Designing a minibinder against a Chelonobacter oris racemase family protein

The target was an aspartate/glutamate racemase family protein from Chelonobacter oris.

Target sequence: MKTIGVIGGMSPESTALYYSKINRGVNLYLGKNHSADLLLHSVDFETIVELQKNGEWVQAGQLLAQSAVMLEKMGADGLLLAA

Starting binder sequence: MSEDGKKFKKAMKALGGLSESTIEQMVAQFEKQKEKAKDNPDAAFPIAAYFKDKDKEIVELMKAIMKELLKDQ

Here is the predicted structure of the unmutated complex.
């Protein structure tokens, strides 16, 4: 099974819901007891919120890009930005 | 592409470890989010998928996931 990298934490509550939906989607596609092979980087939400409020969009994007690099290095075959 | 998008793309290339396809997809989402946030500072990042390689298996798996993520009950 391919590995899914998830950039989450924006918000923690929405990420919890997405965890269930991601596994549901994988199970519907593959059947049986299949679930997602999943790597999650749950960022600190306040960090993103402050950067956005201050208009520092390049810095916010850089933090998310750093998460993407980490997840791909760990073996993610595809990335999902779950906000 | 905006000036901030160009800076973001340069920064992503300098980090290393991301495919060109992943970089281009992330730049596109960066531009979209920046545009939305101009009028709505509480705007959330959209749900988006990015691929290192457009391998058929991961693409189809992600489509199934996105279908569930975007489903209205």

Every structure here was predicted, and every verdict on binding was computed from those structures, not measured.

1. Phenylalanine in place of the binder's Leu15, with glutamine in place of Leu69, gave a poorer predicted binder than the starting design, which remained the incumbent. Leu15 in helix 1 had rested on target Ala65, Gln66 and Val69, and Leu69 in helix 3 on target Tyr18, Lys21 and Leu80. The candidate could not be placed reliably on the target. Added bulk at the first site or polarity at the second may have been responsible.

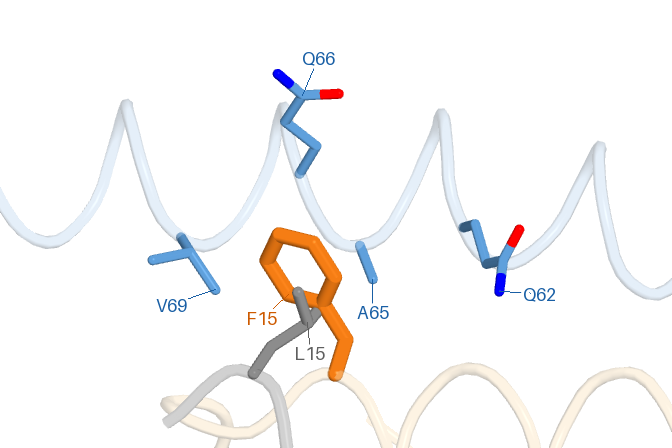
Phenylalanine (orange) in place of Leu15 (gray), with target Gln62, Ala65, Gln66 and Val69 in blue. Only one of the repeated predictions is pictured each time, with dashes for its possible hydrogen bonds; the discussion ignores those that don't recur across predictions.

2. With histidine in place of Asp4 and leucine in place of Phe45, the candidate was about as likely to bind, by the model, and was not kept. In helix 1, position 4 moved from target Val58 to Trp57. The binder's loop residue Phe45 had lain against target Ile48, Gln52, Leu64 and Leu81, whereas leucine only grazed Leu81 and Ala83. The ring's packing therefore seemed dispensable here.

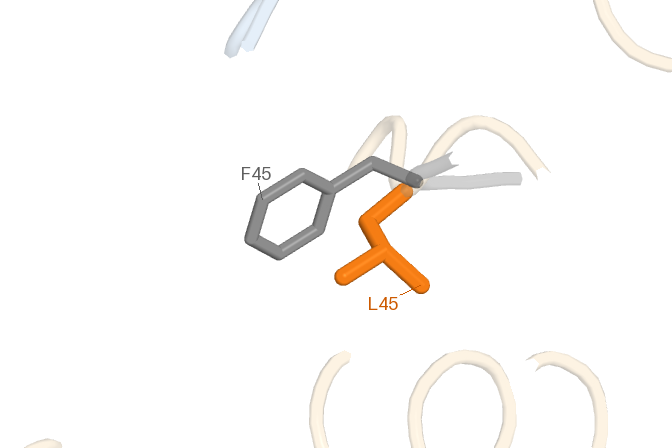
Leucine in place of binder Phe45, with the old binder superimposed on the new pose.

3. Leucine in place of Ile47 and aspartate in place of Glu57 were predicted to neither stabilize nor destabilize the complex, so the incumbent stood. Loop position 47 exchanged target Tyr18 for Leu80 and Ala82, perhaps an even trade of hydrophobic contacts. In helix 3, the shorter acid hardly reached target Lys2, which Glu57 had leaned on.

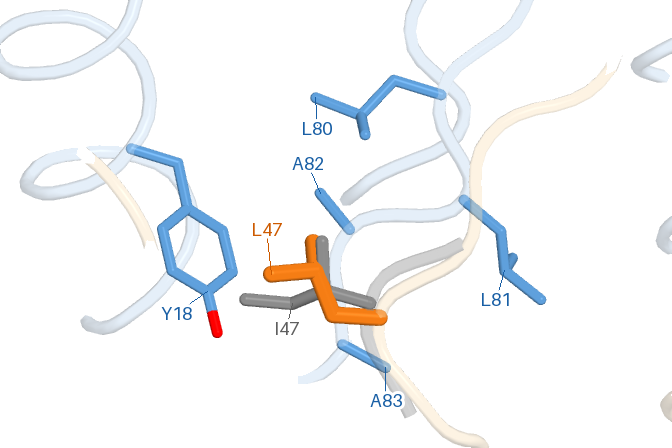
Leucine in place of Ile47, with target Tyr18, Leu80 and Ala82.

4. A candidate with leucine in place of Phe8 and glutamate in place of Leu18 was a comparable predicted binder, and neither change was retained. Leu8 in helix 1 kept the contact with target Gly61 and added Gln62. Loop position 18 gave up target Ala68 and Val69 and merely brushed Glu72. The contacts did not explain why losing that hydrophobic patch cost so little.

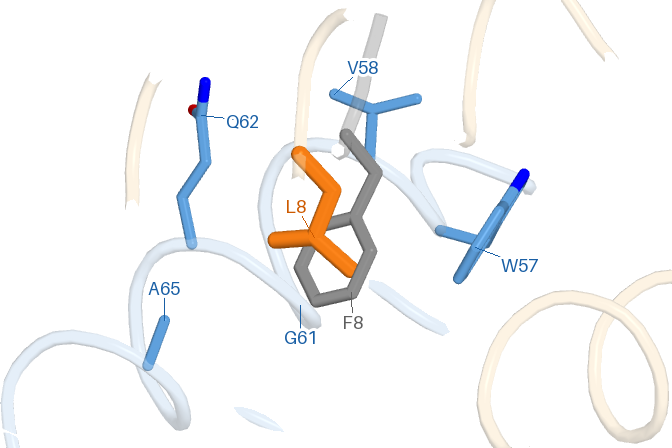
Leucine in place of Phe8, with target Gly61, Gln62 and their neighbours.

5. Alanine in place of Ile58 and histidine in place of Leu69, both in helix 3, made the design less likely to bind, by the model, and were dropped. Ile58 had sat against target Lys2, Asp77 and Gly78, a space that alanine would probably fill poorly. Histidine again put a more polar group where leucine had met target Tyr18 and Leu80. No dependable bound structure emerged, and either change could have caused the loss.

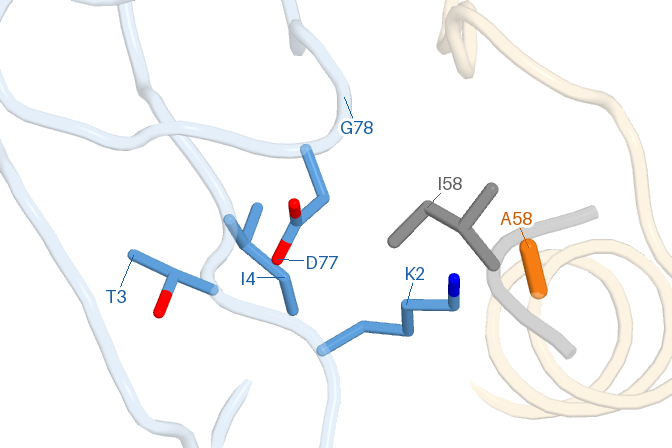
Alanine in place of Ile58, with target Lys2, Asp77 and Gly78.

6. Valine in place of Ile58, paired with proline in place of Ile65, was predicted to destabilize the complex, and the incumbent stayed. Ile65 had fitted among the target's hydrophobic Ile4, Ile22 and Val26. Proline lacks the backbone NH needed for helical hydrogen bonding and may have distorted helix 3, although shortening position 58 could also have mattered. The candidate's placement was too uncertain to reveal new contacts.

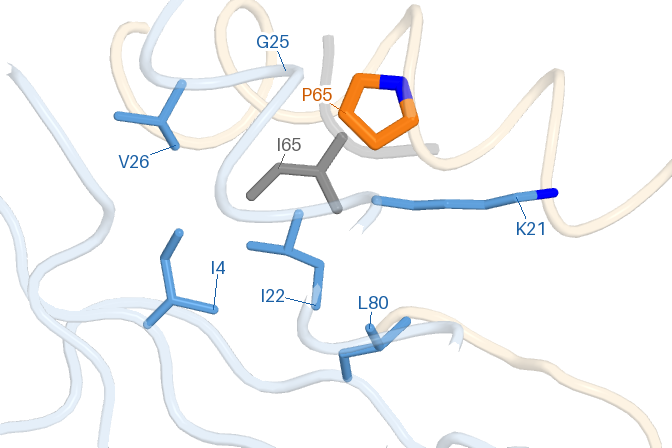
Proline in place of Ile65, with target Ile4, Ile22 and Val26.

7. Threonine in place of Ala43 and tryptophan in place of Tyr50 produced neither a better nor a poorer predicted binder, and were set aside. Loop position 43 still only skimmed target Gln52. In the binder's strand, Trp50 preserved the backbone hydrogen bond and packing with target Leu79 and also reached Leu81. The site apparently had room for a larger aromatic ring.

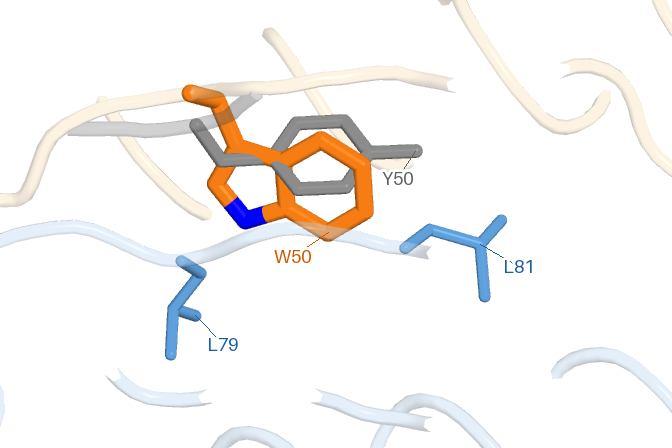
Tryptophan in place of Tyr50, with target Leu79 and Leu81.

8. Tryptophan in place of Phe30 and arginine in place of Lys52 left the predicted stability of the complex about level, and the incumbent held. Trp30 in helix 2 stayed on target Trp57 and Val58 and extended to Gly61, while loop residue Arg52 lay against target Glu72 as lysine had. Both changes conserved side-chain character, a likely reason they were tolerated.

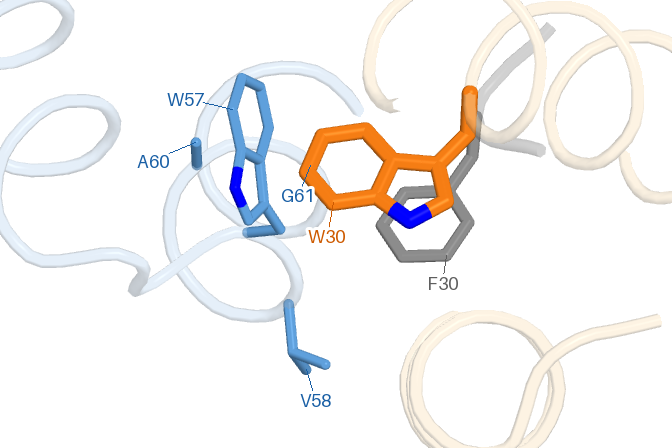
Tryptophan in place of Phe30, with target Trp57, Val58 and Gly61.

9. Given glutamate in place of Gln33 and isoleucine in place of Met62, the design was about equally likely to bind, by the model, and did not replace the incumbent. Position 33 in helix 2 let go of target Trp57, as did the binder's Lys34. In helix 3, Ile62 kept target Leu80 but lost Gly78. These particular contacts appeared to contribute little.

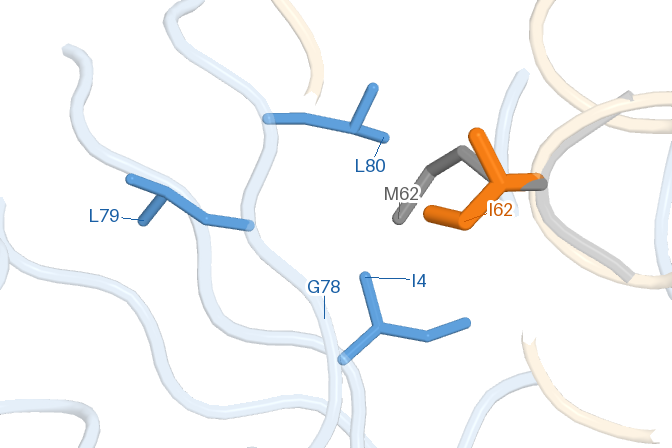
Isoleucine in place of Met62, with target Ile4, Gly78, Leu79 and Leu80.

10. Serine in place of Asp55 and methionine in place of Leu69 yielded a similar predicted binder and were not carried forward. Loop position 55 lost its salt bridge to target Lys2. Met69 stayed on target Tyr18 and Leu80 and traded Lys21 for Ile22 and Ala82. Set beside the glutamine and histidine candidates, this suggested that position 69 needed a hydrophobic side chain, though none of these changes was tested alone.

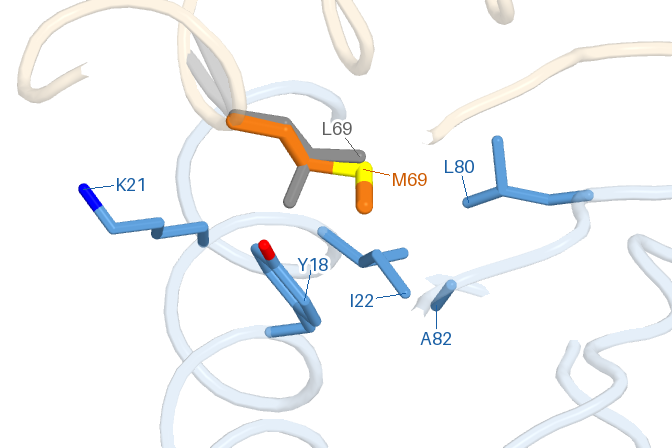
Methionine in place of Leu69, with target Tyr18, Lys21, Ile22, Leu80 and Ala82.

11. Alanine in place of Met12 and asparagine in place of Gln29 gave a better predicted binder, which became the incumbent. Met12 in helix 1 had pressed on target Ala65, which alanine scarcely reached. Asn29 in helix 2 lightly touched target Leu81, where glutamine had had no lasting partner. Elsewhere, binder Lys7 gained target Val58, and binder Met62 gained target Ile4 and Leu79. The smaller side chains may have let the helices settle more closely, but their contributions could not be separated.

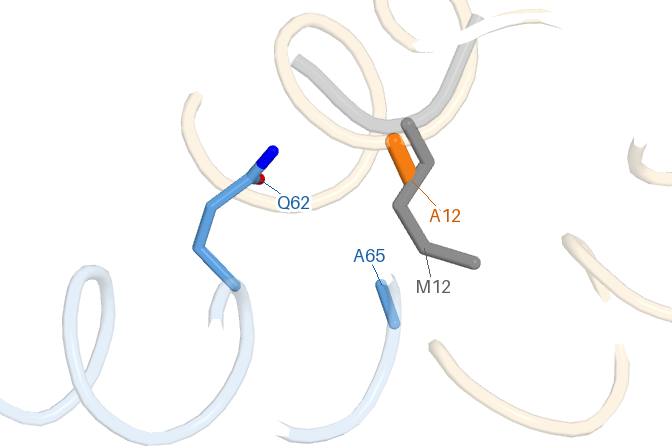
Alanine in place of Met12, with target Gln62 and Ala65.

12. Serine in place of the new Asn29, with methionine in place of the binder's Phe45, was predicted to destabilize the complex, and both were discarded. Ser29 lost the light touch on target Leu81. Met45 formed a backbone hydrogen bond with target Ala83 but surrendered the ring's packing on Gln52, Leu64 and Leu81. Since leucine had earlier shed similar packing without evident cost, that loss alone was an incomplete explanation.

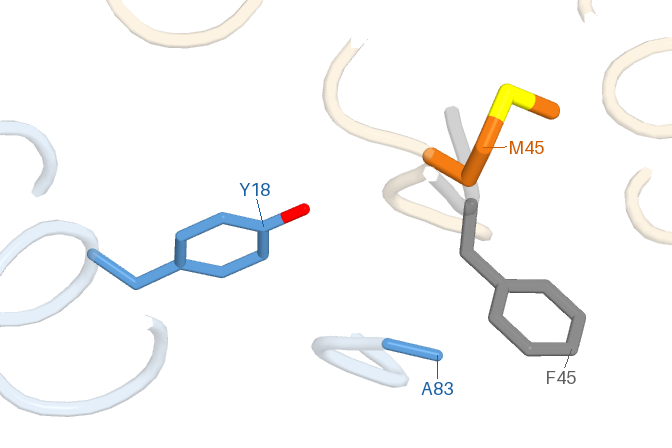
Methionine in place of binder Phe45, with target Tyr18 and Ala83 and the old binder superimposed on the new pose.

13. Isoleucine in place of Phe8 and lysine in place of Ala37 made the candidate less likely to bind, by the model, so the incumbent remained. Position 8 kept target Gly61 but exchanged Ala65 for Val58, and position 37 in helix 2 still met target Trp57. Nearby, binder Phe30 lost target Val58 and binder Gln33 lost target Trp57. The beta-branched isoleucine or the long lysine may have disturbed how the two helices shared this surface.

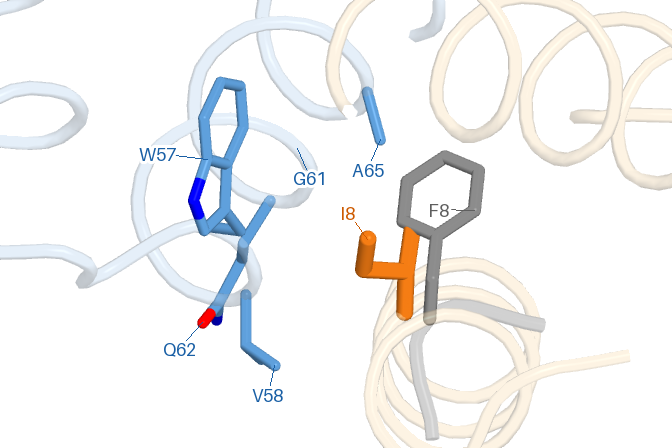
Isoleucine in place of Phe8, with target Val58, Gly61 and Ala65.

14. The candidate with histidine in place of Tyr50 and methionine in place of Glu68 was a far poorer predicted binder and was rejected. His50 held no stable contact, losing both the backbone hydrogen bond to target Leu79 and the packing on Leu79 and Leu81. Met68 in helix 3 retained target Lys21, Arg24 and Gly25 and lost only Leu28, while helix 1 also shed contacts. The pattern pointed to a smaller, more polar ring loosening the strand pairing, although methionine could not be cleared.

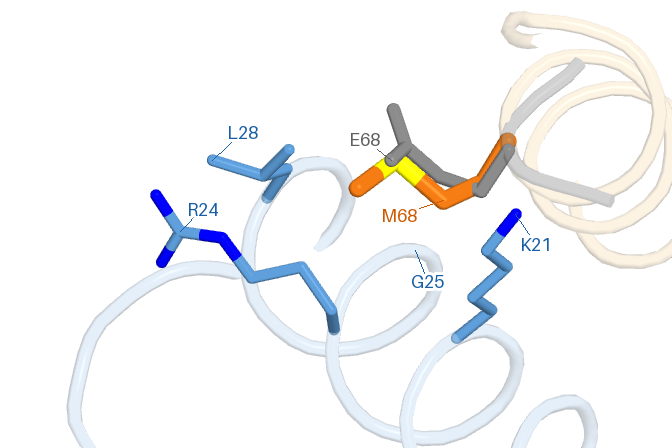
Methionine in place of Glu68, with target Lys21, Arg24, Gly25 and Leu28.

15. Proline in place of the binder's Phe45 and phenylalanine in place of Tyr50 were predicted to stabilize the complex, and both entered the incumbent. Pro45 kept target Leu81 and moved from Gln52 and Leu64 to Met10 and Ala83. Nearby, binder Pro41 gained a backbone hydrogen bond to target Gln52 and contact with Lys53. Phe50 preserved tyrosine's contacts without the hydroxyl. Proline may have favored a useful loop shape, or the less polar ring may have suited the target's leucines.

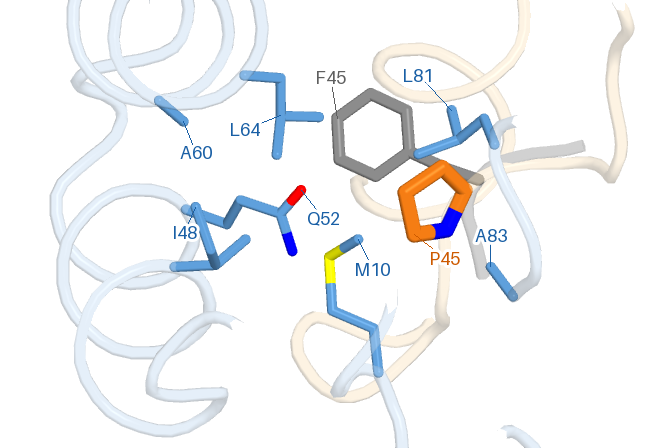
Proline in place of binder Phe45, with target Met10, Gln52, Leu64, Leu81 and Ala83.

16. With serine in place of Pro41 and alanine in place of Ile47, the design was less likely to bind than the incumbent, by the model, and was not kept. Ser41 lost the new contacts with target Gln52 and Lys53. Ala47 still met target Tyr18 and also reached Leu80. A more flexible loop was one plausible cause, and less buried surface at position 47 was another.

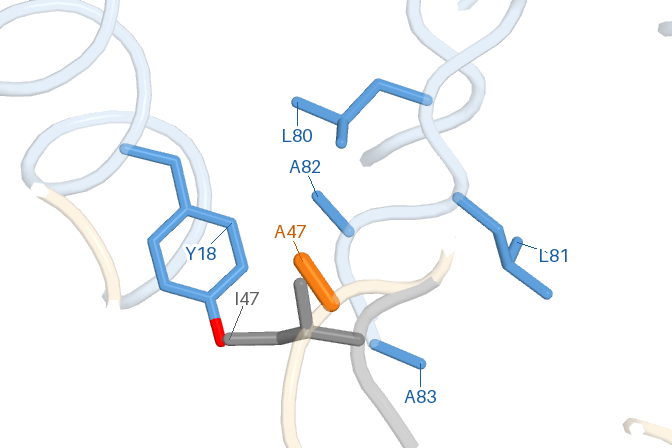
Alanine in place of Ile47, with target Tyr18, Leu80 and their neighbours.

17. Leucine in place of Ala44 and serine in place of Ala64 gave a far better predicted binder, which took over as incumbent. Loop residue Ala44 had rested on target Ala83, whereas leucine reached the target's Met10 and Phe45. In helix 3, Ser64 exchanged packing on target Tyr29 for a hydrogen bond to the backbone of Gly25. The hydrogen bond to target Gln52 also passed from the backbone of binder Pro41 to that of Ala43. Both hydrophobic burial and the new polar contact could have contributed.

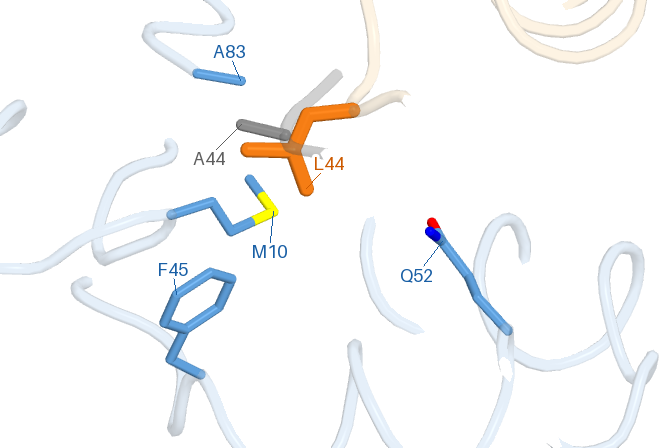
Leucine in place of Ala44, with target Met10, Phe45, Gln52 and Ala83.

Candidate 17 was the best design overall and a far better predicted binder than the start. It carried Ala12, Asn29, Leu44, Pro45, Phe50 and Ser64.

Final binder sequence: MSEDGKKFKKAAKALGGLSESTIEQMVANFEKQKEKAKDNPDALPPIAAFFKDKDKEIVELMKSIMKELLKDQ

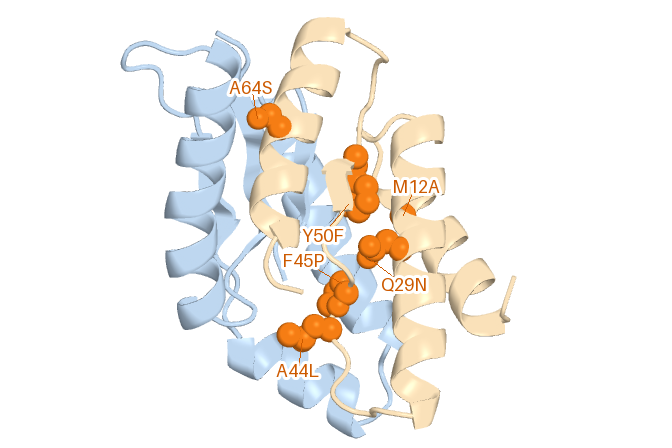
The final complex, with the target in pale blue, the binder in pale orange and side chains that differ from the start as orange spheres.

The predictions favored a binder that paired a short strand with the target's strand and covered the surfaces on either side. Binder Ala48 and Phe50 made backbone hydrogen bonds to target Leu81 and Leu79, and position 50 suited a largely hydrophobic aromatic ring. The preceding loop did best with prolines at 41 and 45, leucine at 44 reaching target Met10 and Phe45, and a sizeable aliphatic residue at 47.

On one side, the binder's hydrophobic Phe8, Leu15, Met26 and Phe30 covered the target helix from Trp57 to Val69, with shorter side chains favored as a pair at binder positions 12 and 29. On the other, binder Ile58, Leu61, Met62, Ile65 and Leu69 presented a hydrophobic face to the region around target Ile4, Tyr18, Val26 and Leu80, edged by a hydrogen bond from the small, polar Ser64. The salt bridge to target Lys2 appeared optional.

Because all changes came in pairs, these preferences remained inferences. The predictions weighed most heavily against histidine at binder position 50 together with methionine at 68. They also discouraged proline within helix 3, polar residues at 69, smaller side chains at 47 or 58, isoleucine at 8 and an aromatic ring at 15.